The surface this binder covers on the DUF4351 domain-containing protein from an unclassified Picosynechococcus is a largely hydrophobic patch, built from helices and an N-terminal loop and dotted with charged side chains. The binder is a 66-residue miniprotein with two helices.

Target sequence: MAKMHFSSEERPKVKLECLRMIVTLRLDSARIHLLSGFVDTYLRLNMAEQQIFEQELHRIQPQEEAQVLRIVTSWMEEGLQQGRQEGRQEEACKLILRFVQQRFPEQASGFAPQIQALNLTQLEALSDRLFGFESATELETWLRENPTEGNPT

Starting binder: DRERDLRSSDSIRELAYAFGYQLYPQLREERRERGEDGDDDEEIRREAERIASAFYRRLLRLFASR

Co-folded model of the target and the binder:
């Protein structure tokens, strides 16, 4: 498949419109998974593009923003449920870290090592709650309540 | 730039078509599982084209200047 020719400023806006379209279609979870996976693969964003995506996402109505985020979280949860290898754990971490970077950008780098240390079960539990966190303090509290195997010093 | 505009329009059409047809194989398999082998795929094609057309118009508005 030939790659799309969108500028770096256009790509995040196109990605957001794809996700908004998926919301409009009111599809079942299997079809949402197929479409959202296609969008994520086709429109992988670099760091600068991701910042634009997050800016545009915050500018839409809050209920629509929540629905878009639910799609991304749902896809991640379904992937974790498949019980795949270490590569799936790394992918789940990447998706969760992207969400944390979006919601708590000033604290995201501080949370990254703790999130990367979580096993699949813990990542799954975090993804269930992450959508509802309103502050970085709630995420910090959750991480303290869900300790990992001790990190070496 | 007119050349850049033409490339963006081709990219919009290409994405909309790819998006709308993502579900086509699954919809065909679901029909086969229901025992509707040999049935016309017209309904499935219409749905894929409806989705593609709706998304195409949505992307055009995103890039339109007003």
């Amino acid at each position: 498949m030939a790659k799309m020719h969108f500028s770096s400023e256009e790509r995040p806006k196109v990605k957001l419109e794809c996700l908004r379209m998926i919301v409009t279609l009111r599809l079942d979870s299997a079809r949402i998974h197929l479409l959202s996976g296609f969008v994520d693969t086709y429109l992988r964003l670099n760091m600068a593009e991701q910042q634009i995506f997050e800016q545009e996402l915050h500018r839409i109505q809050p209920q629509e923003e929540a629905q878009v985020l639910r799609i991304v979280t749902s896809w991640m949860e379904e992937g974790l449920q498949q019980g795949r290898q270490e590569g799936r754990q790394e992918e789940a971490c990447k998706l969760i870290l992207r969400f944390v970077q979006q919601r708590f950008p000033e604290q995201a780098s501080g949370f990254a090592p703790q999130i990367q240390a979580l096993n699949l079960t813990q990542l799954e539990a975090l993804s269930d709650r992450l959508f509802g966190f309103e502050s970085a303090t709630e995420l910090e509290t959750w991480l303290r309540e869900n300790p990992t195997e001790g990190n070496p010093t | 730039d007119r050349e850049r505009d033409l490339r963006s329009s081709d990219s919009i059409r290409e994405l909309a078509y790819a998006f709308g047809y993502q579900l086509y194989p699954q919809l065909r398999e679901e029909r086969r599982e229901r025992g509707e082998d040999g049935d016309d795929d017209e309904e499935i094609r219409r749905e894929a084209e409806r989705i593609a057309s709706a998304f195409y118009r949505r992307l055009l508005r995103l890039f339109a200047s007003r």

Every structure and outcome here comes from computation, and none from measurement. Each step edits the best binder so far, called the template. Residues belong to the binder unless marked as the target's.

Is a variant with lysine in place of Ile51, glutamine in place of Arg58 and isoleucine in place of Leu62 worth synthesizing? No, it is predicted to bind far worse. In the template, Ile51 rests on target Leu25, Arg58 forms a salt bridge with target Glu17, and Leu62 covers target Lys13, Val14 and Glu17. The variant cannot be placed reliably, perhaps because it drops that bridge and brings charge to a greasy contact.

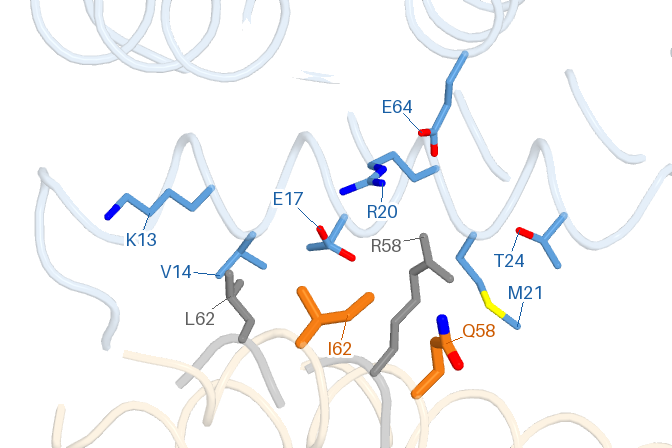
Glutamine in place of Arg58 and isoleucine in place of Leu62, overlaid on the template's pose near target Val14, Glu17 and Met21, with old side chains gray, new ones orange and target residues blue. In every panel, a dashed line is a polar contact in that particular model; the text counts only contacts that most of the models share.

Could alanine in place of Ser11, histidine in place of Gln22 and alanine in place of Arg34 weaken the interaction? Yes, the predicted loss is large. Ser11 hydrogen-bonds to the backbone of target His5, Gln22 lies against target Leu35 and Phe38, and Arg34 has no lasting partner. With the new arrangement uncertain, no single edit can be blamed.

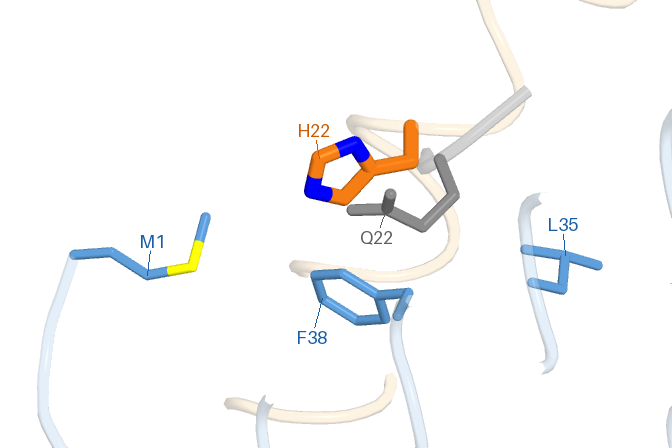
Histidine in place of Gln22, beside target Leu35 and Phe38.

What do phenylalanine in place of Leu27, lysine in place of Glu30 and tyrosine in place of Leu62 do? They severely impair predicted binding, leaving no dependable fit. Leu27 grazes target Arg31, while Glu30 pairs with its charge. Lysine could turn that attraction into repulsion, and tyrosine may crowd target Val14.

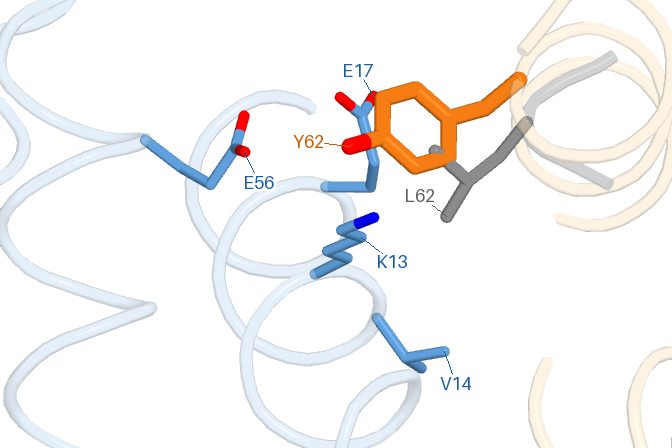
Tyrosine in place of Leu62, near target Lys13, Val14 and Glu17.

What's the verdict on leucine in place of Ser8, alanine in place of Ser11 and isoleucine in place of Phe19? Favourable: predicted binding improves, and all three edits enter the template. Leu8 settles against target Phe6 and Glu10, which serine only brushed, plausibly burying more nonpolar surface. Ala11 still touches target Phe6 but loses the backbone hydrogen bond to target His5. Arg7 now supplies one, along with a salt bridge to target Glu10. The smaller Ile19 keeps target Phe38 and Val39 while giving up target Met21, Ile22, Leu25 and Leu35. The credit belongs to the set.

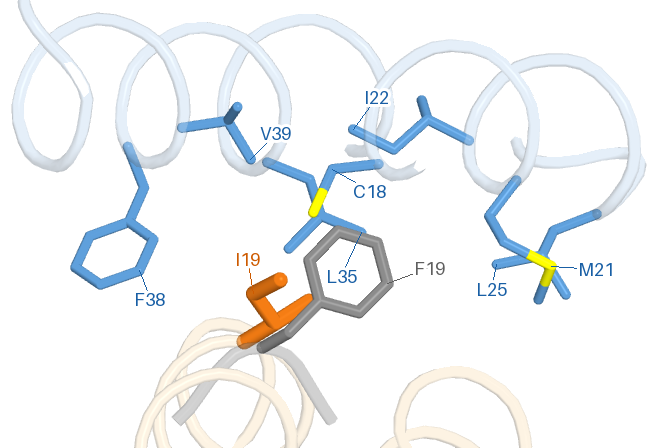
Isoleucine in place of Phe19, among target Met21, Ile22, Leu35, Phe38 and Val39.

How should we categorise methionine in place of Leu15, leucine in place of Gln22 and isoleucine in place of Leu59? As strongly affinity-reducing in the prediction, with the pose unresolved. Leu15 sits against target Phe6 and Tyr42, Gln22 against target Leu35 and Phe38, and Leu59 against target Val14, Glu17 and Cys18. All the replacements are hydrophobic, suggesting that shape matters too.

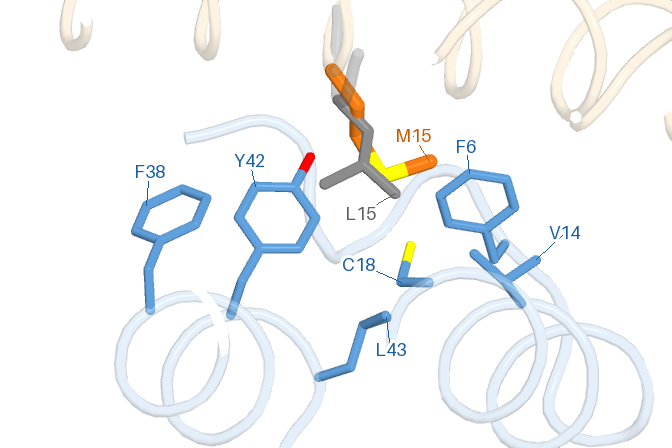
Methionine in place of Leu15, overlaid on the template's pose near target Phe6 and Tyr42.

Is it worth making aspartate in place of Leu8, phenylalanine in place of Ala18 and tyrosine in place of Phe63? No, expected binding is much poorer, and no clear complex emerges. Aspartate may repel target Glu10, while phenylalanine may not fit where Ala18 meets target Phe38. Tyrosine adds a hydroxyl to a ring that touches target Glu10 and Val14.

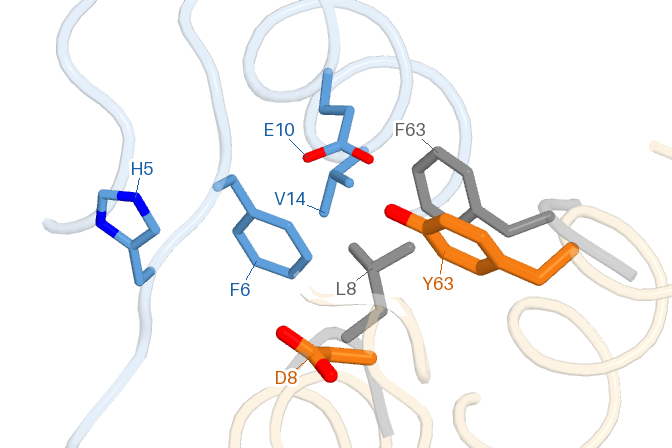
Tyrosine in place of Phe63 and aspartate in place of Leu8, near target Phe6, Glu10 and Val14.

Could glutamine in place of Leu15, arginine in place of Glu30 and alanine in place of Phe63 loosen the complex? Yes, sharply, according to the prediction. No trustworthy structure results, but each edit has a plausible cost: polarity beside target Phe6 and Tyr42, like charge facing target Arg31, and less cover for target Val14.

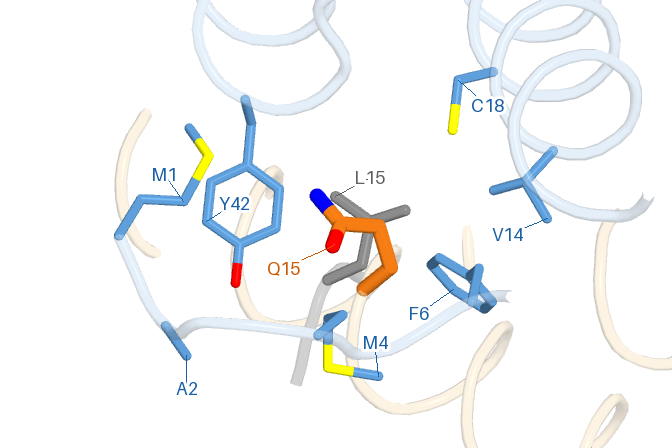
Glutamine in place of Leu15, near target Phe6 and Tyr42.

What happens with phenylalanine in place of Leu15, histidine in place of Ala18 and leucine in place of Arg58? Modelled binding suffers badly, and the binder's position becomes uncertain. The two rings may crowd target Tyr42 and Phe38, and leucine cannot keep arginine's salt bridge to target Glu17.

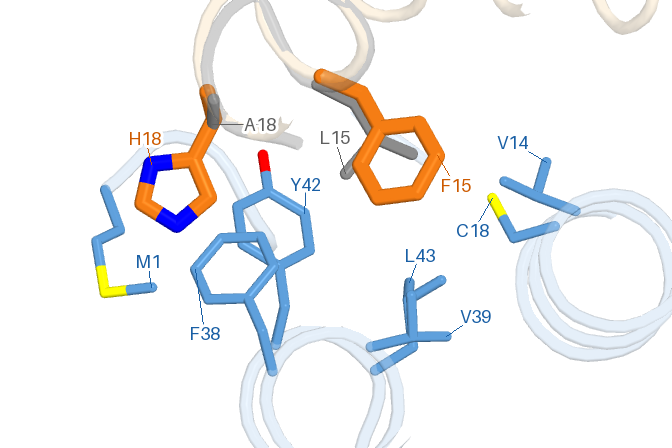
Phenylalanine in place of Leu15 and histidine in place of Ala18, overlaid on the template's pose near target Phe38 and Tyr42.

What's the verdict on glutamate in place of Leu23, lysine in place of Glu30 and tyrosine in place of Phe63? Unfavourable, with far weaker predicted binding and no settled geometry. Leu23 leans on target Arg31 and Leu35, where burying a carboxylate could be costly. Glu30's pairing with target Arg31 is forfeited, and the ring beside target Val14 becomes more polar.

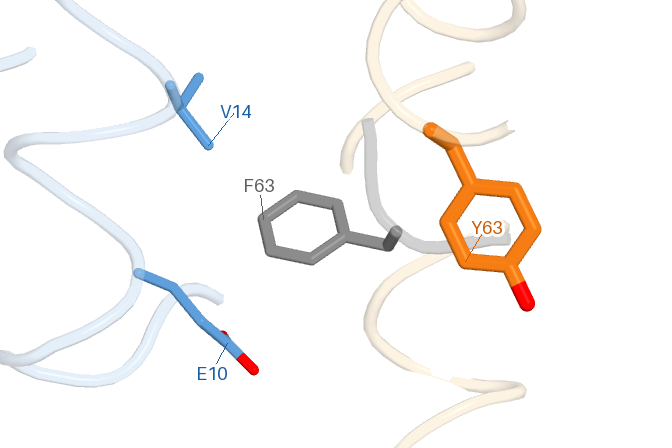
Tyrosine in place of Phe63, overlaid on the template's pose beside target Glu10 and Val14.

Which category fits valine in place of Arg7, threonine in place of Glu14 and lysine in place of Phe63? Affinity-reducing, by a wide computed margin. Valine lacks the side chain that links Arg7 to target His5 and Glu10, and lysine brings charge toward target Val14. Glu14 only skims the target's N-terminus. The variant's placement is unreliable, so these remain possible explanations.

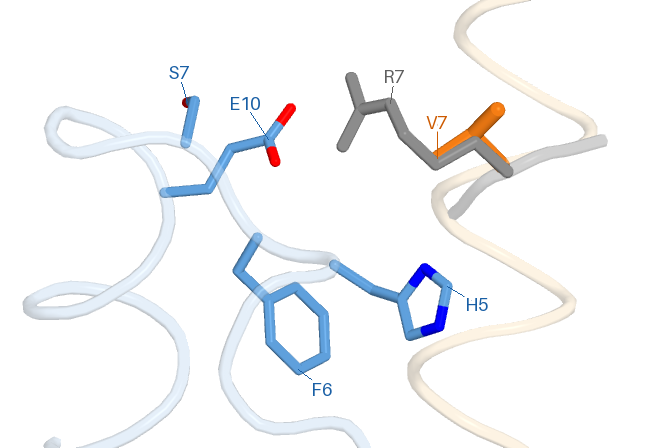
Valine in place of Arg7, overlaid on the template's pose near target His5 and Glu10.

Do phenylalanine in place of Leu15, tyrosine in place of Phe55 and leucine in place of Arg58 merit synthesis? No, predicted binding falls steeply, without a convincing fit. Phe55 nestles among target Cys18, Met21, Ile22 and Leu25, a nonpolar setting that probably suits a hydroxyl poorly. The other edits again add bulk near target Tyr42 and remove the bridge to target Glu17.

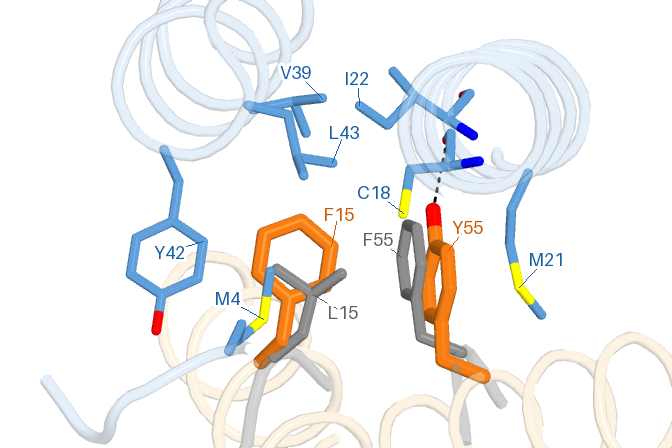
Phenylalanine in place of Leu15 and tyrosine in place of Phe55, near target Cys18, Met21, Ile22 and Tyr42.

Could histidine in place of Gln22, leucine in place of Pro25 and glycine in place of Gln26 weaken the interaction? Unlikely; they are predicted to strengthen it, and all three join the template. His22 keeps target Phe38 but releases target Leu35. Position 25 has no steady partner before or after, and position 26 stays marginal.

Nearby, Leu27 now lies against target Arg31 and Leu34, Glu47 replaces Glu30 as that arginine's partner, and Ile19 loses target Val39. Removing a helix-disrupting proline may let this segment resettle, though no variant isolates that edit. Like Ala11, His22 appeared earlier in a losing set, so a poor combination need not condemn its members.

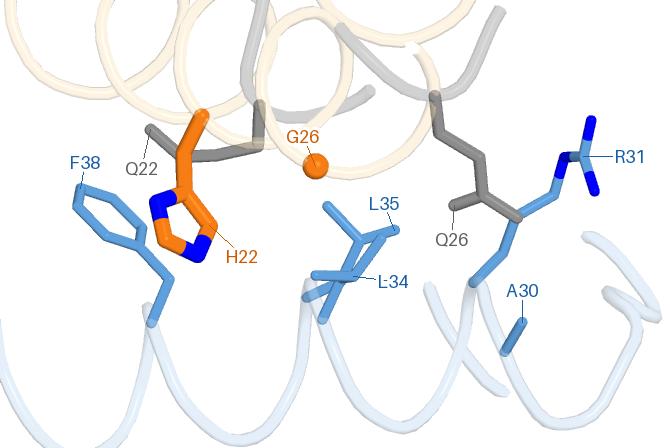
Histidine in place of Gln22 and glycine in place of Gln26, near target Arg31, Leu34, Leu35 and Phe38.

What do asparagine in place of Ala18, leucine in place of Glu36 and aspartate in place of Gly38 do? They leave predicted binding about the same, and the template stands. Asn18 retains target Phe38 and adds target Tyr42 without evident benefit. The two loop positions make no consistent contact in either design.

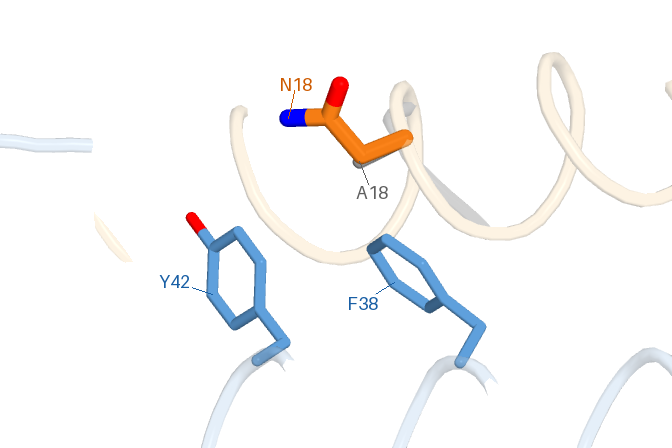
Asparagine in place of Ala18, beside target Phe38 and Tyr42.

What's the verdict on serine in place of Ala11, asparagine in place of Leu23 and tryptophan in place of Phe63? Unfavourable: computed binding is much weaker and the arrangement doubtful. Ala11 now fits against target Met4, His5 and Phe6, and Leu23 against target Leu34 and Leu35. Polar replacements may suit these spots less well, while tryptophan may be oversized beside target Val14.

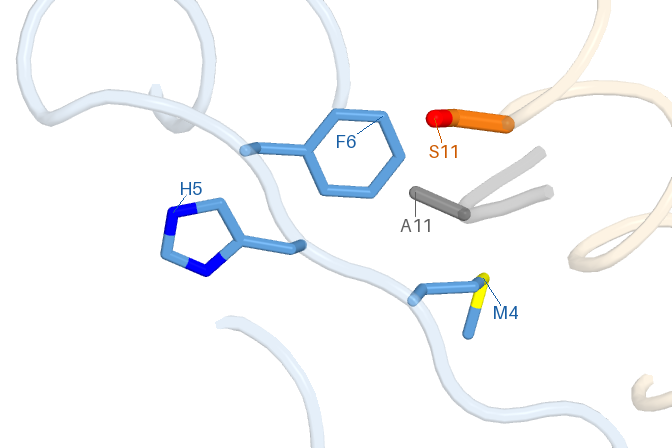
Serine in place of Ala11, beside target Met4, His5 and Phe6.

How should we classify glutamate in place of Asp10, leucine in place of His22 and phenylalanine in place of Leu59? As greatly reducing predicted affinity. Position 10 loses target Met4, but Leu22 keeps target Phe38, and Phe59 adds target Val14 to target Glu17 and Cys18. Leu15 and Phe55 also gain partners, so the contacts do not explain a drop this large.

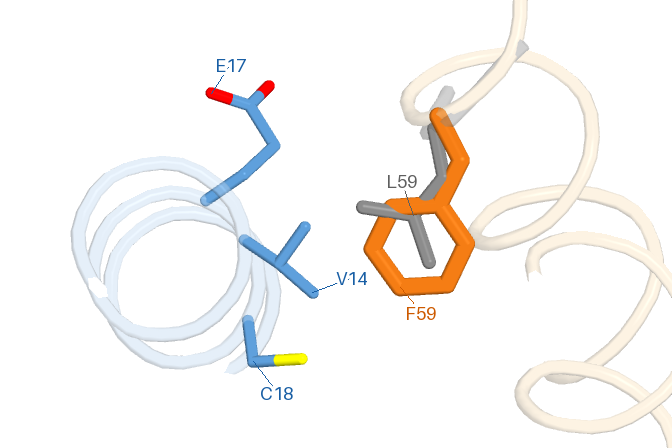
Phenylalanine in place of Leu59, near target Val14, Glu17 and Cys18.

Is a variant with tyrosine in place of Arg4, alanine in place of Asp10 and leucine in place of Ala54 worth synthesizing? Probably not; predicted binding looks unchanged, and the template stays. Tyr4 trades a salt bridge to target Glu10 for a hydrogen bond, Ala10 still touches target Met4, and Leu54 only grazes target Met21 and Leu25.

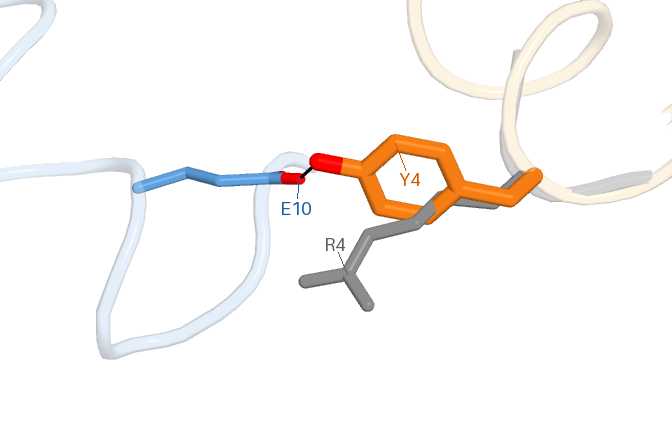
Tyrosine in place of Arg4, beside target Glu10.

The best design overall carries Leu8, Ala11, Ile19, His22, Leu25 and Gly26. It is predicted to bind far better than the start, with a confidently modelled interface.

Its sequence: DRERDLRLSDAIRELAYAIGYHLYLGLREERRERGEDGDDDEEIRREAERIASAFYRRLLRLFASR

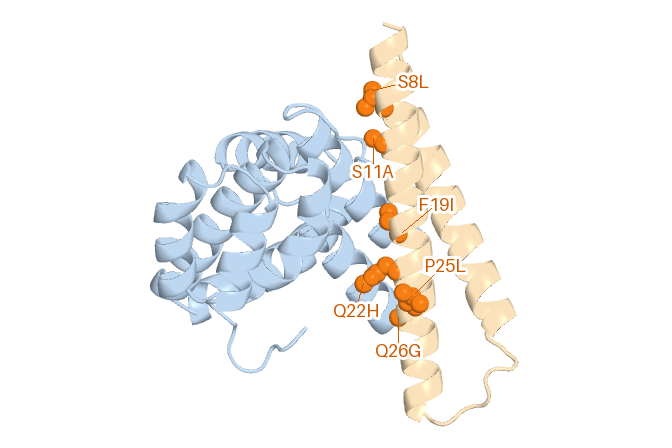
The whole final complex, with the target pale blue, the binder pale orange and side chains that differ from the start as orange spheres.

So what does this target want? The predictions favor closely fitted nonpolar side chains: Leu8, Ala11, Ile12 and Leu15 around target Phe6; Ala18 and Ile19, joined by the His22 ring, on target Phe38; and Leu23 and Leu27 by target Leu34. On the second helix, Phe55, Leu59, Leu62 and Phe63 cover the stretch around target Val14, Cys18 and Met21. They also favor complementary charges, with Arg4 and Arg7 facing target Glu10, Arg58 facing target Glu17, and a glutamate facing target Arg31.

They disfavor sets that put charge or large rings into snug hydrophobic sites. Every set that replaces Leu15, Leu23, Arg58, Leu59, Leu62 or Phe63 fares far worse, although none of those edits is tested alone. Positions 4 and 54 and the binder's loop appear more forgiving.